# Design review: a minibinder against a Saccharomonospora polyketide cyclase

The target is a Saccharomonospora protein of the polyketide cyclase / dehydrase and lipid transport family, and the binder has 71 residues.

Target sequence: MITITHTQTVGASPDQWEHCLERLERKARAPMGFVPAIVGCSVLAEYDDGFLRRIELPDGTRLRERVFVHSADHFVFDQVDDPDLTAIENRLTVSEGEIRFTIRVTLSAKGTERAFGDVEWFRGTHDYFGSTVESIVAGLAAHRD

Starting binder: MRKFPPDSILSVVLDLPPAGPGDPPRTHRITRRGVDDPDRLVRFARRAAAILERRYGPVERITIQRVYERL

Folding the sequences together gives this model.
Amino acid sequence: MITITHTQTVGASPDQWEHCLERLERKARAPMGFVPAIVGCSVLAEYDDGFLRRIELPDGTRLRERVFVHSADHFVFDQVDDPDLTAIENRLTVSEGEIRFTIRVTLSAKGTERAFGDVEWFRGTHDYFGSTVESIVAGLAAHRD
Amino acid sequence: MRKFPPDSILSVVLDLPPAGPGDPPRTHRITRRGVDDPDRLVRFARRAAAILERRYGPVERITIQRVYERL
Repeated sequence: MITITHTQTVGASPDQWEHCLERLERKARAPMGFVPAIVGCSVLAEYDDGFLRRIELPDGTRLRERVFVHSADHFVFDQVDDPDLTAIENRLTVSEGEIRFTIRVTLSAKGTERAFGDVEWFRGTHDYFGSTVESIVAGLAAHRD
Repeated sequence: MRKFPPDSILSVVLDLPPAGPGDPPRTHRITRRGVDDPDRLVRFARRAAAILERRYGPVERITIQRVYERL
């Protein structure tokens, strides 16, 4: 099983921790503006431990994600409709006086085999989530306007 | 294709089963600075996993980890 992680410093001081948490939740419910590839999002259902969302990609693809909110700094997006991905995690941490954001992507068994056999797919997938983390961090670090 | 910052750290982490009951899990990490070629890392990880599996048993997890230093 292959897992991909990208970690980047948000650049916000620890005094901005609550701001980053609020923005992380806002991103989970309305990712447009944080995640460039998401052009639409609807929350379809609410649960005690999270929610079900449906995102729309630019090509019209619609994907459901079962979102688990483990804590205000830890979201897991189970991939209901993706045969190659099992889950995407978002996590905020404080390390050495800095706020850091991590995306962790867990490949399915099928996605793991594809990563070994299709280098173009793996490179594209790895780079996509790298660009995604950069965009999310920019949104988390932004001051209120 | 977007290039990553030159100070990024790219790691391959291989998780191995415990050597026996009660033993801790084993981890091997390979770290490189400034590598911008994740597909070469996955091919390297596959080769490393094959070598390690002969000695220690099946590799349980392969993590391709990228850490960006401050922007």

The site combines the target's N-terminal strand, M1 to V10, with a neighboring helical surface from A115 to A141. The binder's third strand pairs with the target strand through backbone hydrogen bonds at positions 62, 64, 66 and 68. Its first helix lies against target F116, V119, F122, R123 and H126, while its N-terminal loop reaches target H6 and the stretch from R123 to G130.

All structures and binding effects here are computed, not measured. Each variant is built on the working design, the best so far, and compared with it.

## V42I and Y68F

With V42I and Y68F in place, the binder is predicted to match the working design. In the binder's helix, I42 keeps target F116 and F122 and also reaches I2. On its strand, F68 lacks the tyrosine hydroxyl and loses both the hydrogen bond and the packing with target H6. A gain and a loss may cancel, or neither may matter much. Neither edit is kept.

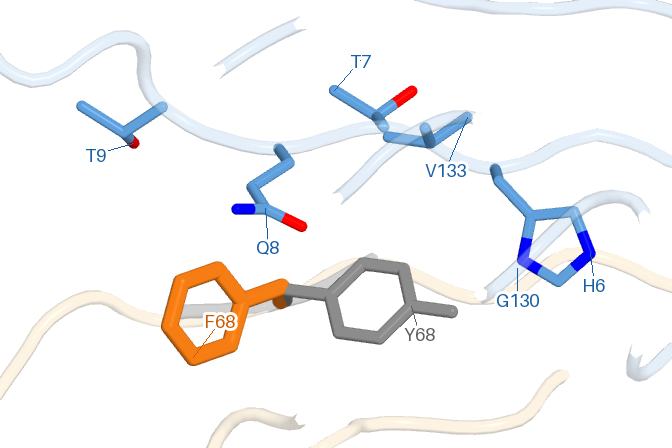
Y68F beside target H6, T7 and Q8, with the old side chain gray, the new one orange and target residues blue. Each close-up shows one of several predicted models, with close polar atoms joined by dashes; the text counts only contacts that most of the models share.

## D39A and Q65E

When D39A and Q65E are introduced, the modelled complex is tighter. Helix position 39 gives up its salt bridge to target R123 but still rests on V119, and strand position 65 only grazes target T5 before and after. The contacts do not explain the gain, though the salt bridge appears dispensable. Both edits enter the working design.

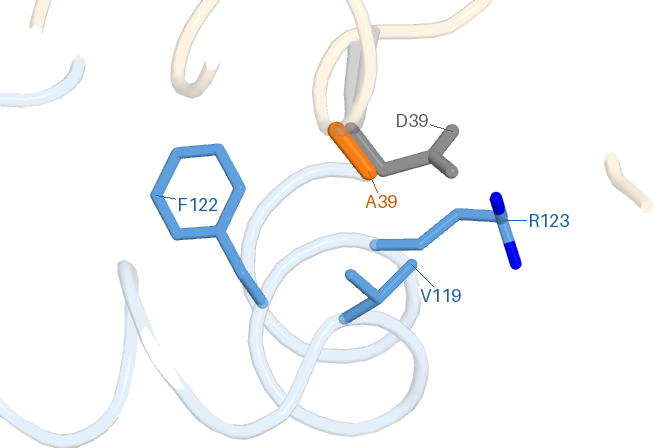
D39A near target V119, F122 and R123.

## I64T

I64T is expected to weaken binding. The threonine preserves the strand pairing and the contact with target F122, and even adds hydrogen bonds to target T5 and H126. Elsewhere, binder F4 loses its packing on target H6, H126 and D127. New polar bonds seem a poor exchange for a full hydrophobic side chain beside an aromatic ring, and I64 stays.

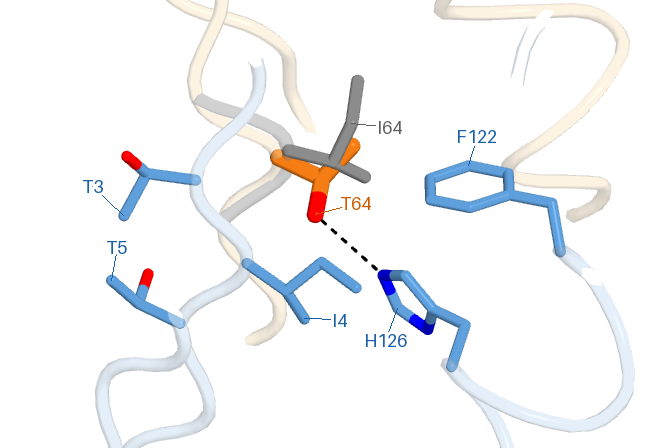
I64T among target T3, T5, F122 and H126.

## R43W and Y68T

Together, R43W and Y68T leave the predicted complex about as stable as before. Binder R43 only brushes target V119, and the tryptophan finds no lasting contact. T68 retains the backbone bond to target T7 but sheds the tyrosine's side-chain contacts, while binder R66 picks up a hydrogen bond to target H6. The ring at 68 looks optional, but the working design is unchanged.

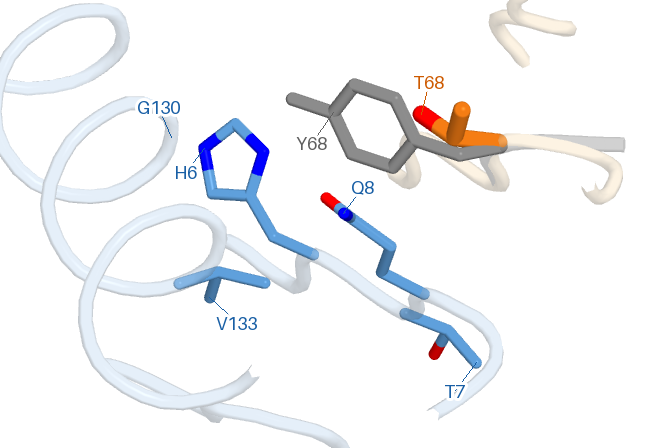
Y68T alongside target H6, T7 and Q8.

## V42A, I62V and V67L

With V42A, I62V and V67L in place, the binder is predicted to fall far below the working design. No reliable pose emerges, so the new contacts cannot be read. Beforehand, V42 packs on target F116 and F122, I62 pairs with target M1 and T3, and V67 skims T7. Shrinking 42 and 62 could hollow out the hydrophobic contact, but no edit is isolated. All are dropped.

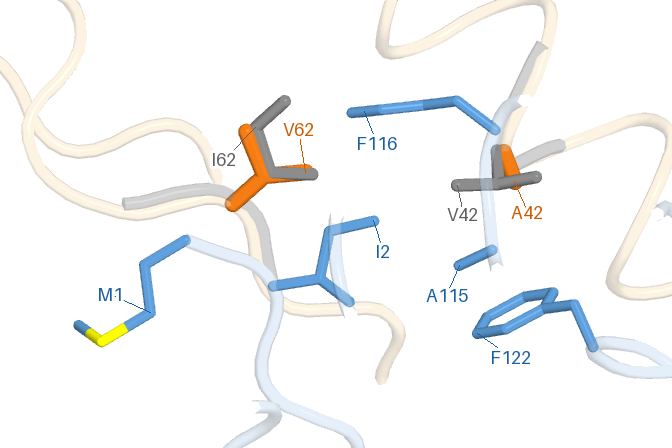
I62V and V42A with target M1, I2, F116 and F122.

## Y68F and R70E

When Y68F and R70E are introduced, the computed complex is weaker. F68 again loses target H6, and in the binder's tail E70 just reaches target T9, where arginine had no stable contact. Y68F was tolerated alongside V42I, which casts some suspicion on the charge reversal without proving it responsible. The pair is set aside.

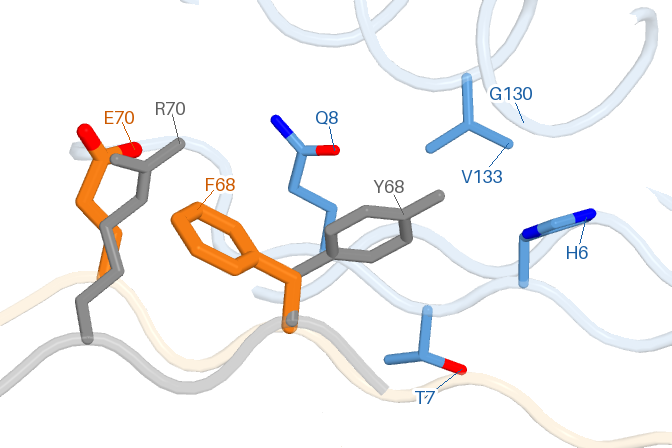
Y68F and R70E, shown with target H6, T7 and Q8.

## L10A and I64V

L10A with I64V is expected to weaken binding. Alanine on the binder's first strand gives up a faint contact with target H126. V64 still pairs with the target strand and touches F122, but binder F4 loses target H6 and D127, much as with I64T. A smaller side chain at 64 may support the nearby packing less well, though L10A could also contribute. Neither is kept.

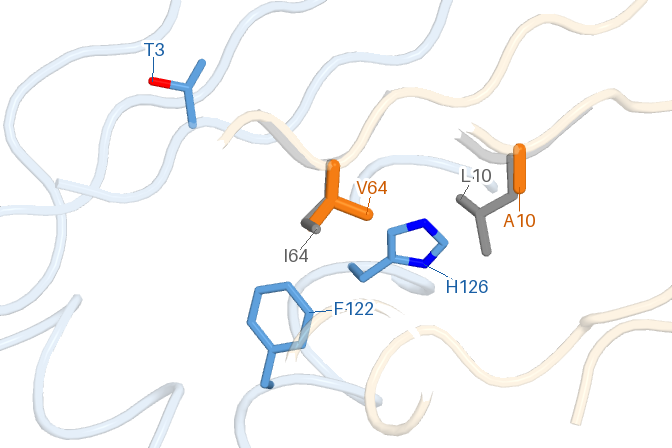
I64V and L10A near target T3, F122 and H126.

## P38V and V42I

P38V and V42I together stabilize the predicted complex. At the start of the binder's helix, V38 holds target F122 and H126 but comes off R123. I42 adds target I2 and V119 to F116 and F122, plausibly filling this greasy patch more completely. V42I brought no net gain when paired with Y68F, so the credit stays with the pair. Both are carried forward.

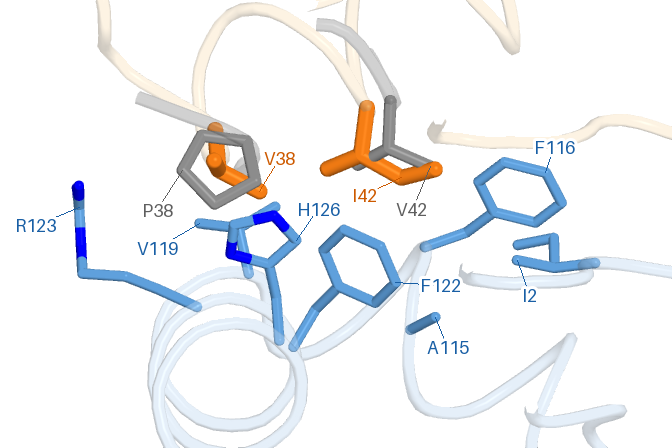
V42I and P38V against target I2, F116, V119, F122 and H126.

## F4Y

With F4Y in place, the binder is predicted to outperform the working design. The ring in this loop still packs on target H6 and H126, and its new hydroxyl hydrogen-bonds to D127. Binder R2 also gains a backbone hydrogen bond to target D127 and packs on G130. Tyrosine seems to suit a spot that offers both ring packing and a polar partner, and it joins the working design.

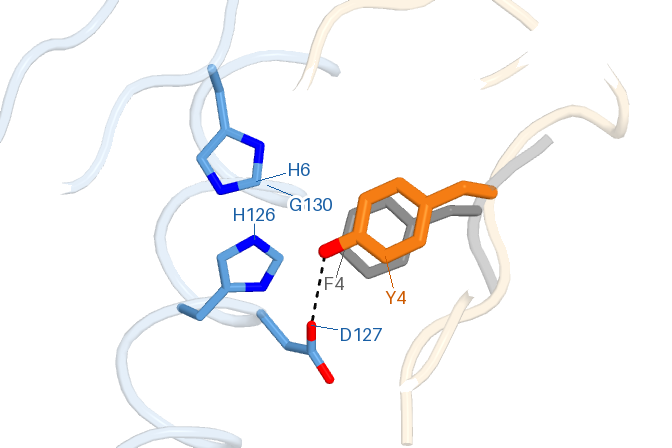
F4Y with target H6, H126, D127 and G130.

## E60L and R66L

When E60L and R66L are introduced, the modelled complex is much weaker. Loop position 60 has only a glancing contact with target M1 either way. L66 keeps the strand pairing and target H6 but no longer reaches H126, and binder R2 loses target D127 and G130. Arginine's length may help bridge the target's strand and helix, although either edit could be at fault. Both are discarded.

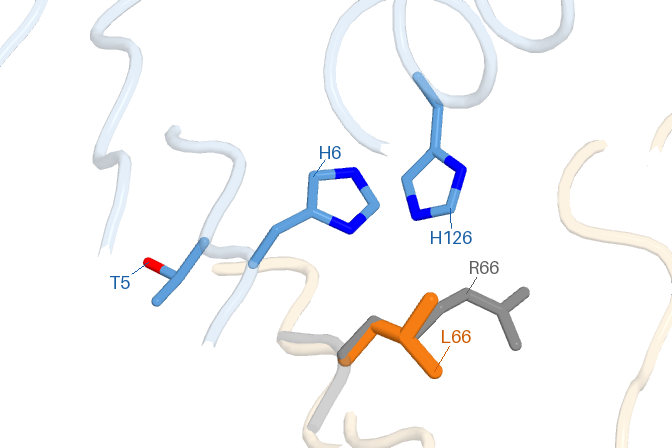
R66L beside target T5, H6 and H126.

## E65Y

E65Y is expected to weaken binding greatly. The tyrosine packs on target T5, which glutamate scarcely meets, yet binder M1 loses target R123 and binder R2 loses D127. Other contacts appear, including binder K3 on target D127. The local change does not explain so large a drop, which may reflect a shifted N-terminal loop. E65 stays.

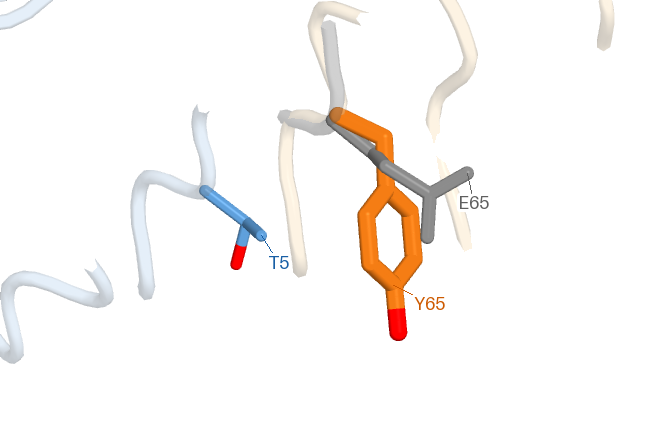
E65Y next to target T5.

## V38D and I42L

V38D and I42L strongly destabilize the predicted complex. D38 hydrogen-bonds to target H126 but puts a negative charge close to D127. L42 keeps target F116 and F122 while losing I2 and V119, and binder R2 again slips from the target helix. Charge repulsion and a poorer hydrophobic fit are both plausible causes. The working design stands.

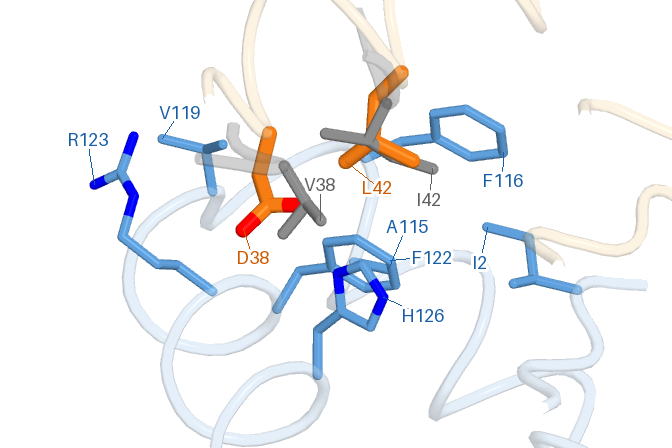
I42L and V38D facing target I2, F116, V119, F122 and H126.

## Y4D and E65L

With Y4D and E65L in place, the binder is predicted to underperform the working design by a wide margin. Aspartate holds none of the tyrosine's contacts with target H6, H126 and D127, and binder M1 and R2 lose contacts too. L65 packs on target T5, as Y65 did. Losing the ring is a likely cost, but position 65 has already proved sensitive on its own. Neither is kept.

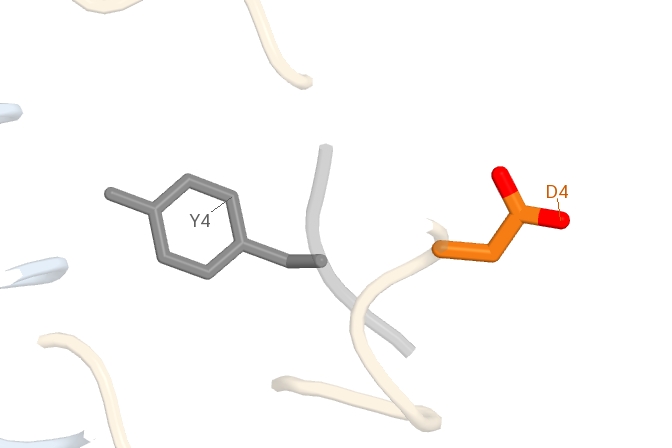
Y4D with the old binder laid onto the new pose, where no target residue is close enough to be drawn.

## R46W and Y68T

When R46W and Y68T are introduced, the computed complex is about as tight as before. In the binder's helix, W46 spreads from target F116 onto I2, A115 and F122 and hydrogen-bonds to the A115 backbone. T68 loses the tyrosine's bond to the target G130 backbone, while binder M1 and R2 lose target R123 and D127. The added packing may simply be offset, and the edits are not adopted.

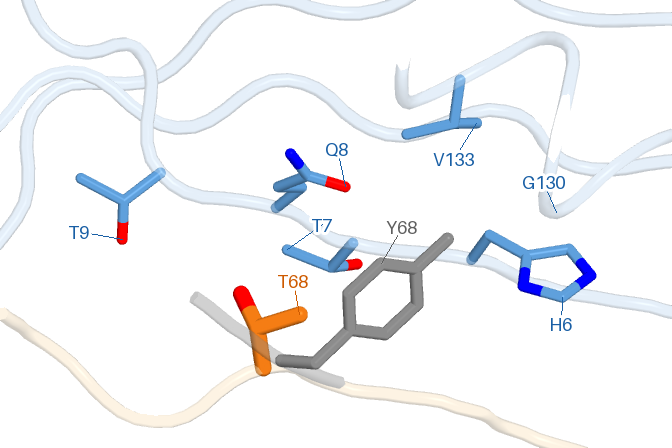
Y68T near target T7, Q8 and G130.

## V38T

V38T is expected to weaken binding. Threonine has nearly the shape of valine and touches the same target residues, F122, R123 and H126, although binder R66 loses target H126. Exchanging a methyl for a hydroxyl probably makes this packed position too polar. V38 stays.

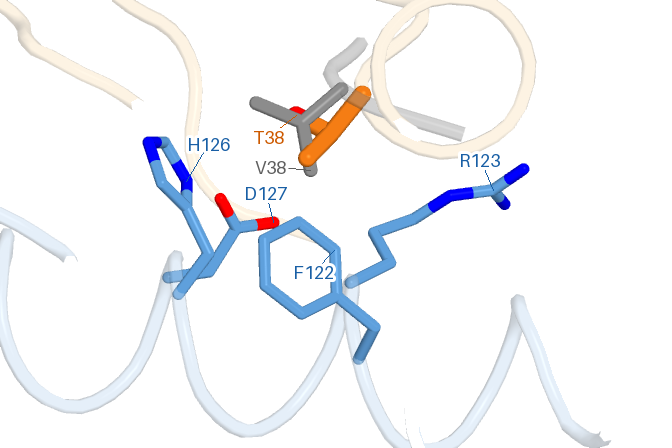
V38T against target F122, R123 and H126.

## A49K, R61N and T63I

A49K, R61N and T63I together stabilize the predicted complex. K49, in the binder's helix, comes just within reach of target F116. On the strand, N61 removes a positive charge near target R104, and I63 lightly touches T3 and T5, where threonine packed on T3. Binder E60 gains a backbone bond to target M1. Less repulsion and longer strand pairing could explain the gain, but no edit is tested alone. All enter the working design.

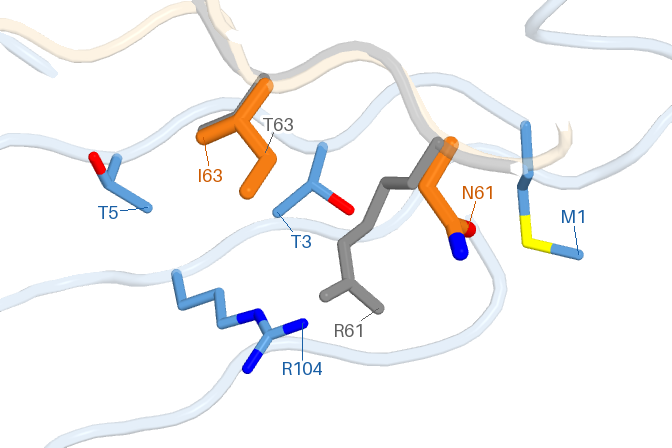
R61N and T63I with target M1, T3, T5 and R104.

## L10Y and R66A

With L10Y and R66A in place, the binder is predicted to underperform the working design. Y10 is as marginal against target H126 as leucine was. A66 keeps its backbone bonds but loses target H6 and H126, and binder M1 and R2 also lose contacts. This again suggests that 66 benefits from a long side chain, though the edit is not isolated. Both are dropped.

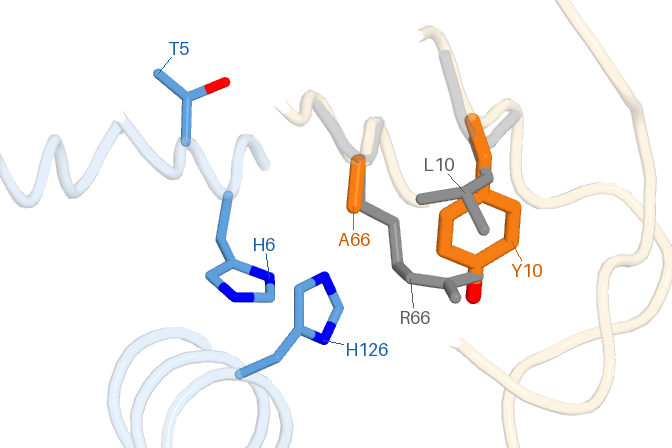
R66A and L10Y near target T5, H6 and H126.

## I42T, I64K and Y68G

When I42T, I64K and Y68G are introduced, the modelled complex is far weaker, with no trustworthy pose. Both isoleucines had packed on target F122, which would now face a polar and a charged side chain. Glycine removes the tyrosine that touched target Q8 and G130 and may loosen the strand. These causes cannot be separated, and none of the edits is kept.

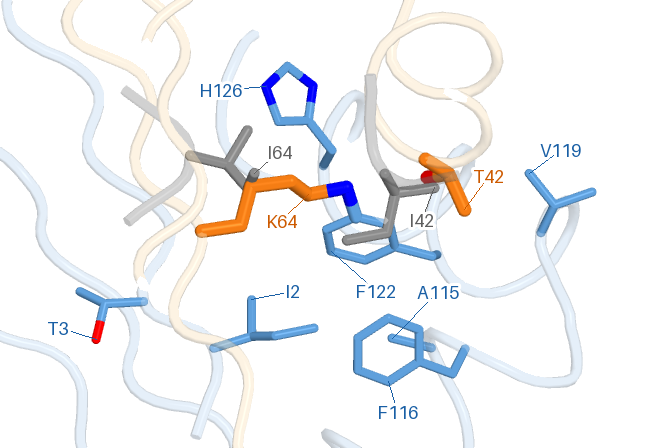
I64K and I42T with target F116, V119, F122 and H126.

## V38R

V38R is expected to weaken binding greatly. Arginine keeps target F122, R123 and H126 and forms a salt bridge with D127, but binder R2 loses target D127 and G130. The long, charged side chain may displace the N-terminal loop, at a cost the salt bridge cannot repay. V38 is retained.

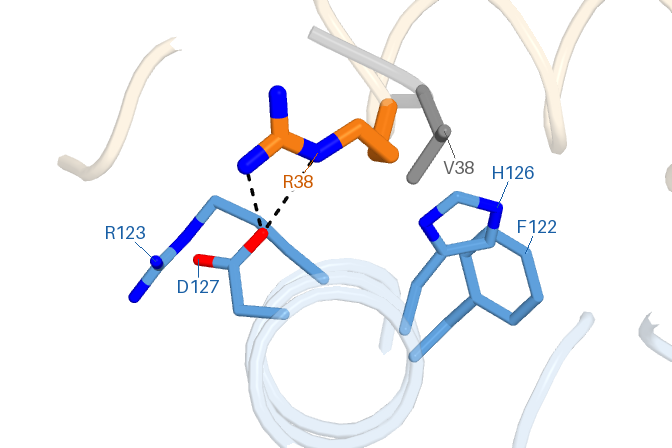
V38R among target F122, R123, H126 and D127.

## The final design and what the target favors

The best design carries F4Y, P38V, D39A, V42I, A49K, R61N, T63I and Q65E. It is predicted to bind far better than the start, with a confidently modelled interface.

Final binder: MRKYPPDSILSVVLDLPPAGPGDPPRTHRITRRGVDDVARLIRFARRAKAILERRYGPVENIIIERVYERL

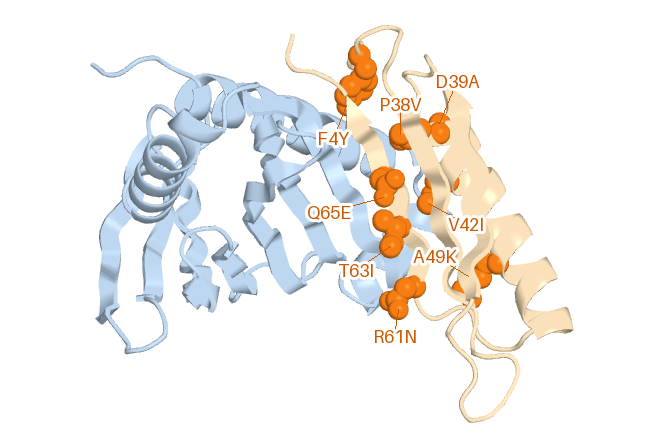
The whole final complex, with the target pale blue, the binder pale orange and side chains that differ from the start as orange spheres.

The predictions favor a binder strand that pairs with target M1 to T7, backed by hydrophobic packing around target F122. That packing is best served by valine at binder position 38 and isoleucine at 42 and 64. Variants with polar or charged residues at these positions all fare worse, even when they add a hydrogen bond or salt bridge, as do those that shrink 42 or 64.

Around target H6, H126 and D127, the predictions favor tyrosine at binder position 4 and, less certainly, a long arginine at 66. Binder R2's hold on target D127 is worth watching, since many weaker variants lose it, although one neutral variant does too.

Binder position 65 does best with glutamate, and bulky hydrophobic residues there are best avoided. Keeping positive charge away from target R104 may also help. Positions 43, 46 and 68 appear more tolerant, provided the backbone pairing at 68 survives.